Designing a minibinder for an actinomycete MarR family regulator

The target is a DNA-binding MarR family transcriptional regulator from Actinomycetes.

Target sequence: MTAAKQAGGDHPADPAAYAWALMQQFVSAQNRHEELRETLGFGLGAGRGKVLFQLRQAPLTLTQIADANGFDAPYATLVVDKLQAHGLVERRPHPEDGRRKLVALTDAGHAAVATADAILLRTPHALADLGDDATRRLADLLQRLQ

Starting binder sequence: GPRALAEGLIKKFAPNQRSPVRVADMKLDDGEDEVARVILEYLMANIKPSDADYQEVLDLMAKLQ

Folding the sequences together gives this model.
């Protein structure tokens, strides 16, 4: 038996580490963050995009934003200030506690999230080229990682 | 200038080193490389190889080349 031949001449010593590296390489190679930056005219990296997606579900206080992302308070403020400067969010008085502000998406913020969805969720051609059976098996495996 | 801006941003954050690293990452994402460089140089002058953030700071500095 020639197990080395069946492994294609290369057998990764740690299949899980190898799969993890391949996933990171594949996602990175899609350049979706660069496409998004070019489309919007500004970057949504360093947590700004995550905050926008969180706000789609509900307005949040700065404390809630900080907690959800592991930010300290000044960094949460910086992120929100950047988003507000681009017109994507606004601060509103909290209806039950005037000492707090709720951060909410503007109409432009909702549009930016929709643009980000369209870019980030677009299927890479390489996945489509695997064919339905292989793609379905891959999706089943990834679903088990939840 | 970029140095004064970077120093002001560094002083603004809590003493955990993750926030200045995140600010540098944001500045690189925005194309503000001179500000990011000053923040990263400050971090390198004050960070040890044993610190959790060390490799991330090195990785970000590599993007400035």
């Amino acid at each position: 038996m020639t197990a080395a031949k069946q492994a294609g001449g290369d057998h990764p010593a740690d299949p899980a580490a190898y799969a993890w590296a391949l996933m990171q390489q594949f996602v990175s190679a899609q350049n979706r963050h660069e496409e998004l930056r070019e489309t919007l005219g500004f970057g949504l990296g360093a947590g700004r995009g995550k905050v926008l997606f969180q706000l789609r579900q509900a307005p949040l206080t700065l404390t809630q934003i900080a907690d959800a992302n592991g930010f300290d308070a000044p960094y949460a403020t910086l992120v929100v200030d950047k988003l507000q400067a681009h017109g994507l969010v606004e601060r509103r008085p909290h209806p039950e506690d005037g000492r707090r502000k709720l951060v909410a998406l503007t109409d432009a913020g909702h549009a930016a999230v929709a643009t980000a969805d369209a870019i980030l969720l677009r299927t890479p051609h390489a996945l489509a080229d695997l064919g339905d059976d292989a793609t379905r098996r891959l999706a089943d495996l990834l679903q088990r990682l939840q | 200038g970029p140095r004064a801006l970077a120093e002001g941003l560094i002083k603004k954050f809590a003493p955990n080193q993750r926030s200045p690293v995140r600010v540098a990452d944001m500045k690189l994402d925005d194309g503000e490389d001179e500000v990011a460089r000053v923040i990263l140089e400050y971090l390198m002058a004050n960070i040890k190889p044993s610190d959790a953030d060390y490799q991330e700071v090195l990785d970000l500095m590599a993007k400035l080349q």

All structures and outcomes here are computed predictions, and binding was never measured.

1. With the starting binder as the reference, what does Ala14Ile/Arg22His/Asp25Asn do? Prediction: The mutant is a much poorer predicted binder, with no reliable placement on the target. In the reference, binder Arg22 hydrogen-bonds to the backbone of target Gly70 and lies against Phe71 and Tyr75, while binder Ala14 and Asp25 only graze target Asp72 and Ala46, respectively. The shorter histidine is the likeliest culprit, but the changes cannot be judged separately.

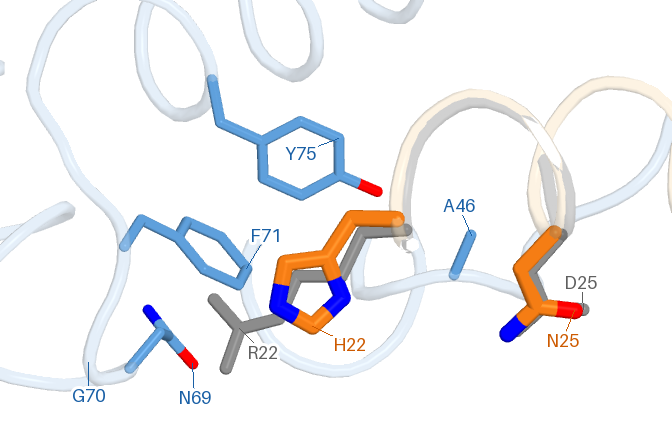
Arg22His and Asp25Asn near target Ala46, Gly70, Phe71 and Tyr75, with old side chains gray, new ones orange and target residues blue. The close-ups each come from a single predicted structure, whose polar contacts are dashed; some don't hold up in repeat predictions, and the text doesn't count them.

2. How does Ser19Lys/Arg22Glu/Asp30Val, all in the binder's second helix, compare with the reference? Prediction: It is predicted to bind far worse, and its position is uncertain. Binder Ser19 originally hydrogen-bonds to target Asp72, and binder Asp30 forms a salt bridge with target Arg48. The mutant replaces both and reverses the charge at position 22, so any of these could contribute.

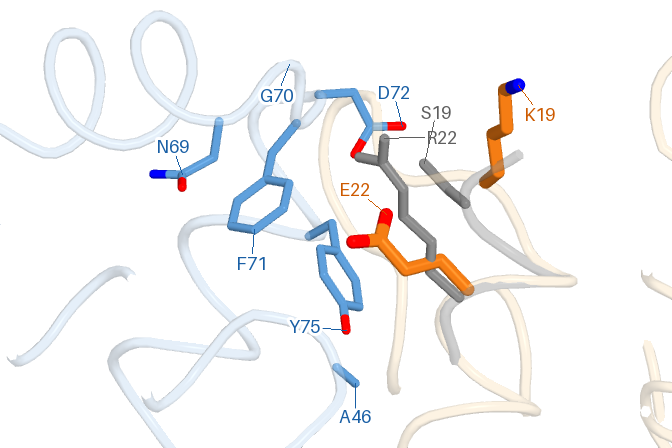
Ser19Lys and Arg22Glu, overlaid on the reference pose, near target Gly70, Phe71, Asp72 and Tyr75.

3. What follows from Asp29His alone, in the same helix? Prediction: The change is predicted to be very harmful, leaving no dependable model of the complex. Binder Asp29 accepts a hydrogen bond from the backbone of target Gly45 and pairs with Arg48. Histidine is bulkier and lacks the negative charge, which suggests that this site needs a carboxylate.

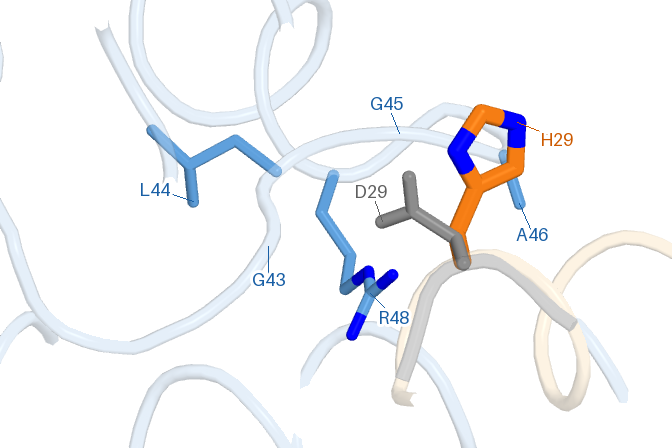
Asp29His, overlaid on the reference pose, beside target Gly45 and Arg48.

4. What happens with Arg22Tyr on its own? Prediction: Predicted affinity is lower. Binder Tyr22 keeps the hydrogen bond to the target's Gly70 backbone and the packing against Phe71 and Tyr75. Elsewhere, binder Asp29 settles against target Gly45, but binder Phe13 loses contact with target Tyr75. Arginine's charge or flexibility may therefore offer something that a rigid, neutral ring cannot.

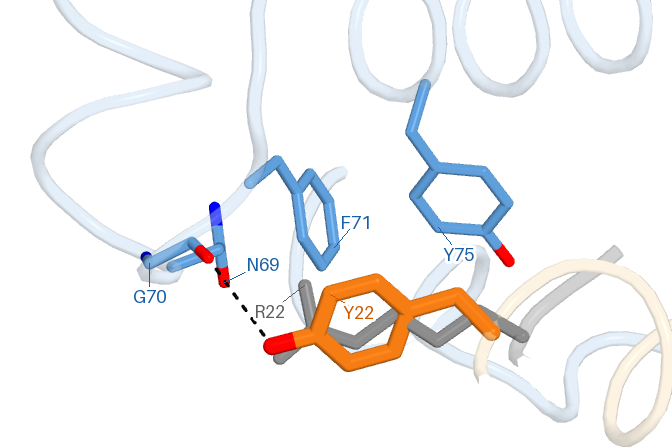
Arg22Tyr beside target Gly70, Phe71 and Tyr75.

5. Does Met61Arg, in the binder's fourth helix, make a difference? Prediction: The mutant is a better predicted binder. Neither side chain makes lasting contact with the target, although binder Asp29 gains a backbone hydrogen bond with target Arg37. The effect is presumably indirect, and the contacts do not reveal its cause. This mutant becomes the reference.

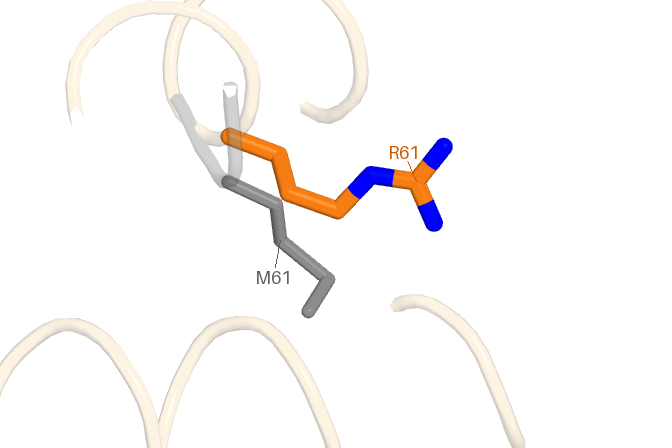
Met61Arg, with no target residue near enough to be drawn.

6. How does the binder fare with Pro15Gly/Lys27Phe/Ile47Met? Prediction: Together these changes are predicted to improve binding. Binder Lys27, in the second helix, sits near the equally positive target Lys82, whereas Phe27 rests against that residue. Binder Val23 also gains contact with target Leu78. Trading repulsion for packing is a plausible explanation, but the loop changes at 15 and 47, which make no consistent target contact, may contribute too. All three pass into the new reference.

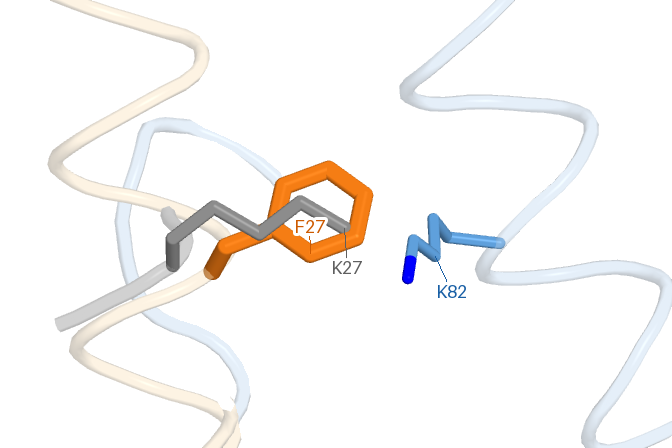
Lys27Phe beside target Lys82.

7. What is the effect of lengthening an acidic side chain with Asp29Glu? Prediction: The change is predicted to be harmless, with affinity about level. Binder Glu29 retains the interactions with target Gly45 and Arg48, touches Gly43 and hydrogen-bonds to the Leu44 backbone, but gives up the backbone bond with Arg37. Binder Lys12 and Phe13 pick up contacts with target Pro74 and Asp72, respectively. Either acid seems to suit this site, and the reference keeps Asp29.

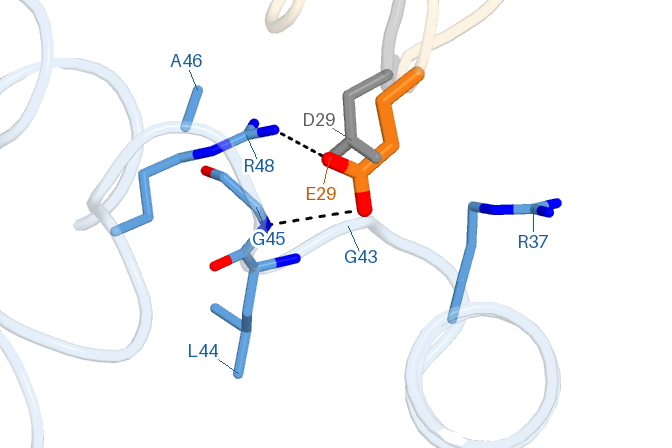
Asp29Glu near target Arg37, Gly43, Leu44, Gly45 and Arg48.

8. What about the pair Val23Ala/Asp29Glu? Prediction: Predicted affinity is higher. Binder Val23 leans on target Tyr75 and Leu78, which Ala23 only brushes, and Glu29 makes the same contacts as in mutant 7. Binder Phe27 now reaches target Leu78, binder Lys12 meets target Pro74, and binder Glu32 forms a salt bridge with target Lys82. Since Asp29Glu alone is neutral, the gain points to alanine, at least alongside Glu29. A smaller side chain may let the helix seat more closely. Both changes enter the reference.

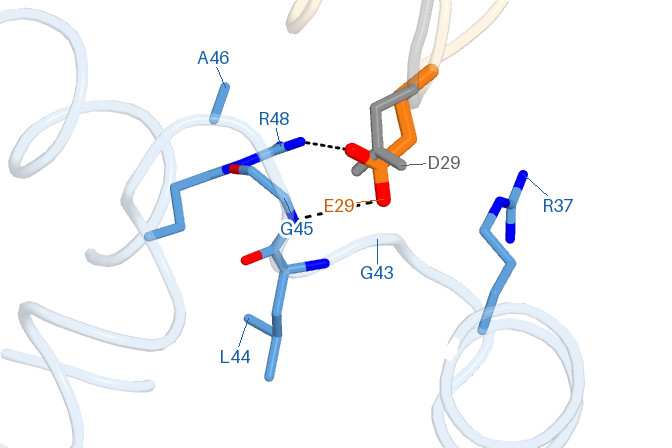
Asp29Glu in the double mutant, near target Gly43, Leu44, Gly45 and Arg48.

9. How does Leu9Phe/Lys12Arg/Arg22Leu, spanning the binder's first two helices, turn out? Prediction: This mutant is predicted to bind much worse. Binder Phe9 makes fuller contact with target Leu78 than leucine does, Arg12 stays against target Pro74, and Ala23 presses closer to target Tyr75. Binder Leu22 still lies against target Phe71 and Tyr75 but cannot hydrogen-bond to Gly70. Losing arginine may be the main cost, as mutant 4 suggests, though it is not isolated here.

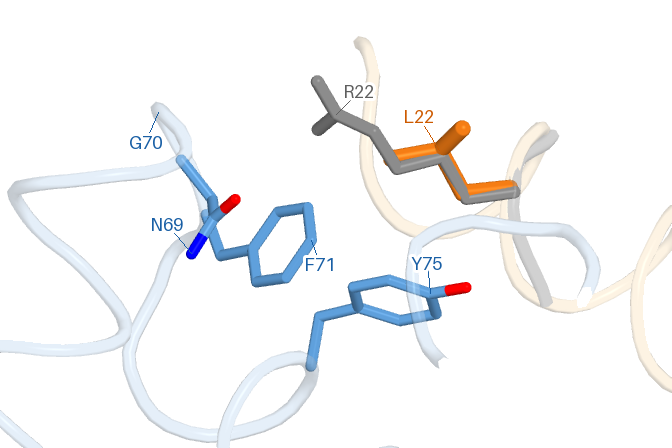
Arg22Leu beside target Gly70, Phe71 and Tyr75.

10. What does Ala23Ile do in the second helix? Prediction: It is predicted to impair binding severely. Binder Ile23 makes more contact with target Tyr75 and Leu78, but other binder residues lose their partners: Met26 leaves target Val79, Phe27 leaves Leu78, and Glu32 no longer pairs with Lys82. The branched side chain probably props the helix away from the target, which fits the advantage of alanine over valine.

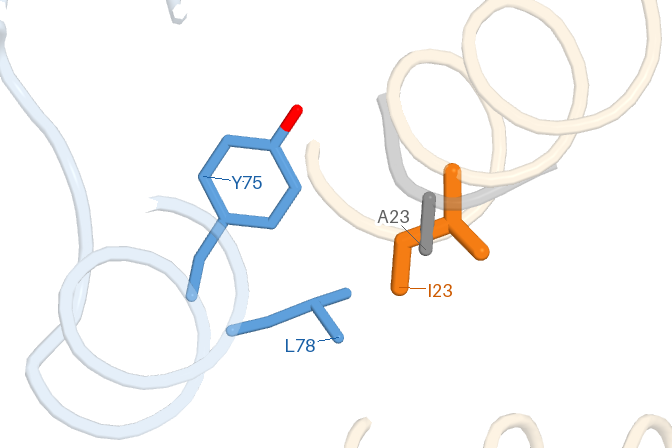
Ala23Ile beside target Tyr75 and Leu78.

11. How do the chemically modest changes Met26Leu/Asp30Asn play out? Prediction: Predicted affinity is far lower, and the binder cannot be placed with confidence. In the reference, binder Met26 nestles among target Ala46, Arg48, Tyr75, Leu78, Val79 and Lys82, while binder Asp30 forms salt bridges with Arg48 and Lys82. Branched leucine may fit this pocket less well than flexible methionine, and asparagine has no charge to offer. Either or both could be responsible.

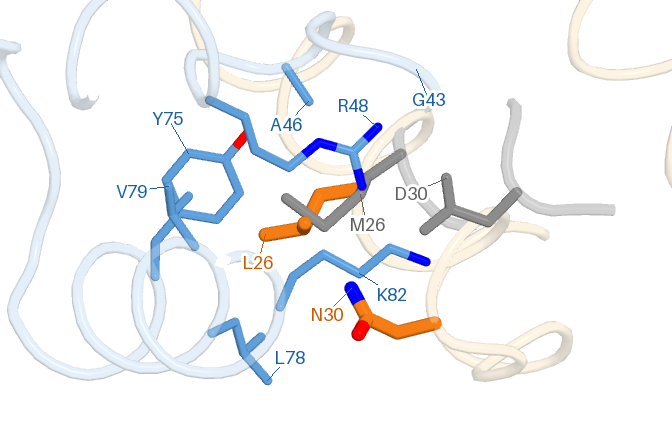
Met26Leu and Asp30Asn near target Ala46, Arg48, Tyr75, Leu78, Val79 and Lys82.

12. What results from Ser19His/Glu32Arg, in the second helix and the loop after it? Prediction: The pair is predicted to be very harmful. Binder His19 lies against target Phe71, Asp72 and Tyr75 and bonds to the Asp72 backbone. However, binder Asn16 and Arg22 lose their hydrogen bonds to target Asp72 and Gly70, and binder Met26 parts from target Val79. At position 32, a salt bridge with target Lys82 gives way to neighboring positive charges. Crowding and repulsion are both plausible causes.

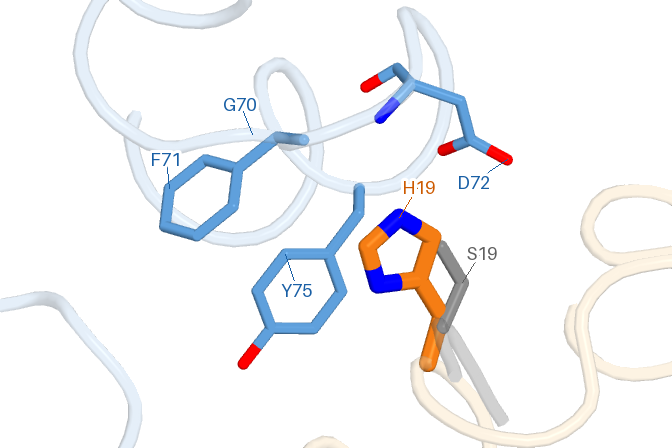
Ser19His beside target Gly70, Phe71, Asp72 and Tyr75.

13. What is the outcome of Phe13Asn, in the binder's first helix? Prediction: The mutant is a far poorer predicted binder. The ring of binder Phe13 covers target Pro74 and Tyr75, whereas Asn13 only skims Asp72 and Pro74. Because this is the sole change, it is good evidence that the patch favors a large nonpolar partner.

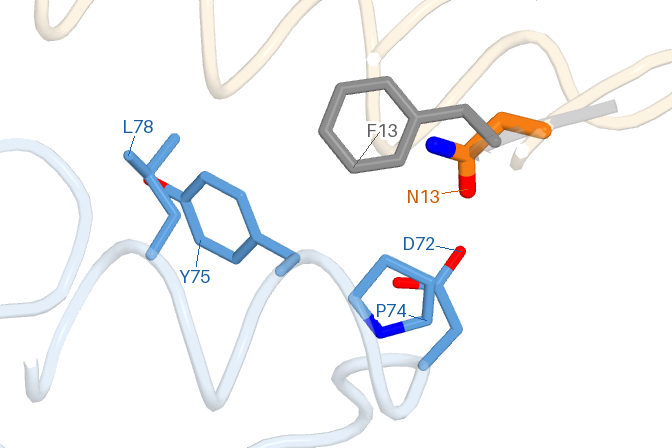
Phe13Asn near target Asp72, Pro74 and Tyr75.

14. How does Lys12Met/Ser19Ala/Ala23Glu compare with the reference? Prediction: It is predicted to bind much worse, with no trustworthy bound arrangement. Binder Lys12 normally rests on target Pro74. Ala19 lacks the hydroxyl that bonds to target Asp72, and Glu23 would bring bulk and charge to the apparently tight space by target Tyr75 and Leu78. The share of each change is unknown.

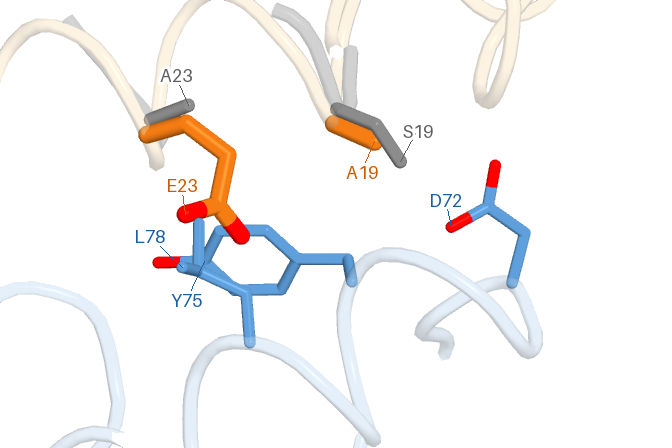
Ser19Ala and Ala23Glu, overlaid on the reference pose, near target Asp72, Tyr75 and Leu78.

15. Does adding a hydroxyl with Phe27Tyr matter? Prediction: Predicted affinity is essentially unchanged. Binder Tyr27 lies against target Leu78 and Lys82 just as phenylalanine does, so the ring seems to be the useful part. Binder Leu9 gains contact with target Leu78, while binder Arg22 loses its bond to target Gly70, suggesting that this bond alone does not explain arginine's value. Phe27 stays in the reference.

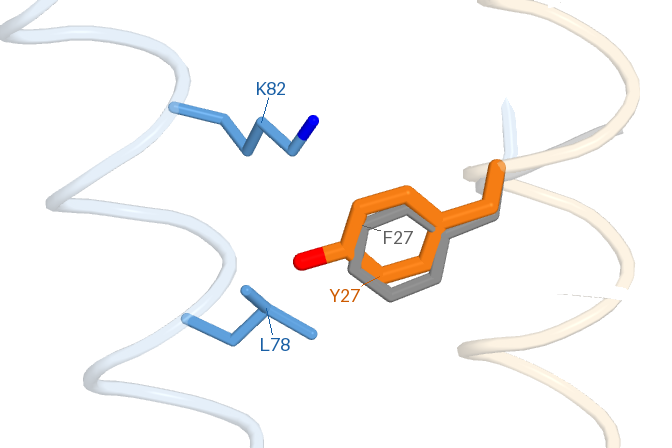
Phe27Tyr beside target Leu78 and Lys82.

16. What does Phe27Met/Glu29Asp/Asp30Val do to the second helix's hold on the target? Prediction: The combination is predicted to impair binding greatly, and no credible complex emerges. Binder Met27 lacks the ring that meets target Leu78 and Lys82, and Val30 cannot form salt bridges with target Arg48 and Lys82. Aspartate serves at position 29 in earlier references, so suspicion falls on the other two changes without singling out either.

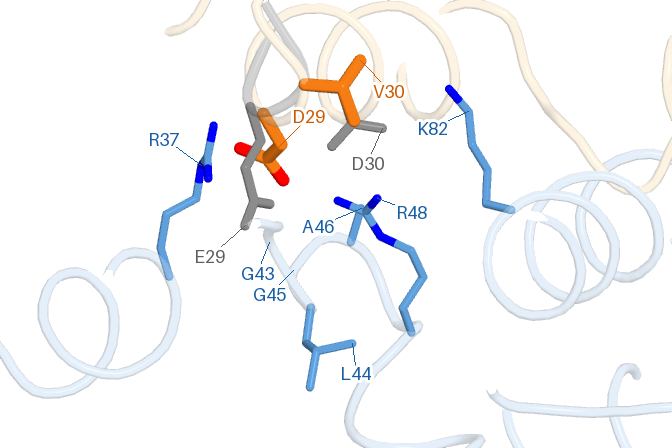
Glu29Asp and Asp30Val, overlaid on the reference pose, near target Gly45, Arg48 and Lys82.

The best design overall is mutant 8, which carries Pro15Gly/Val23Ala/Lys27Phe/Asp29Glu/Ile47Met/Met61Arg. It is predicted to bind far better than the starting binder, and its interface is modelled with confidence.

Final binder sequence: GPRALAEGLIKKFAGNQRSPVRAADMFLEDGEDEVARVILEYLMANMKPSDADYQEVLDLRAKLQ

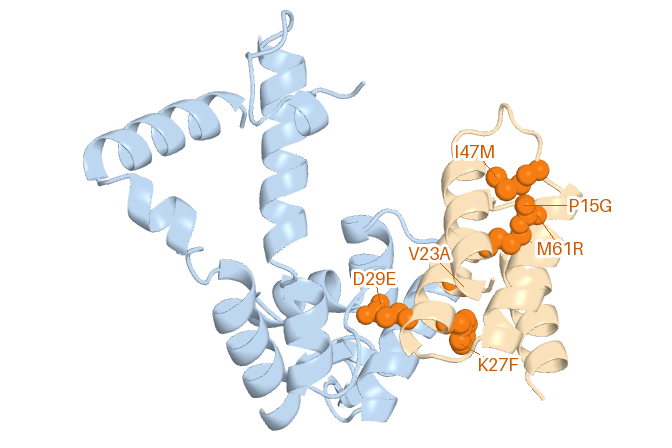
The final complex, with the target pale blue, the binder pale orange and side chains that differ from the start as orange spheres.

The predictions favor a binder that covers the target's nonpolar surface from Pro74 to Val79. That means a large ring at binder position 13, methionine at 26 in the central pocket, and phenylalanine or tyrosine at 27 against target Leu78 and Lys82. Position 23 does best with alanine, apparently leaving its neighbors room to reach the target. Around this core, the favored binder has Lys12 against target Pro74, Asn16 and Ser19 bonding to target Asp72, and Arg22 along target Gly70, Phe71 and Tyr75.

The target's Arg48 and Lys82 call for acids: aspartate or glutamate at binder position 29, which also engages the target's Gly45 loop, together with Asp30 and Glu32. Support is firmest at positions 13, 22, 23 and 29, where single changes shift the predicted affinity; the preferences at 19, 26, 30 and 32 rest on combined changes. The predictions argue against bulk at 23, a small polar residue at 13, replacing Arg22, removing the acids, and placing positive charge beside target Lys82.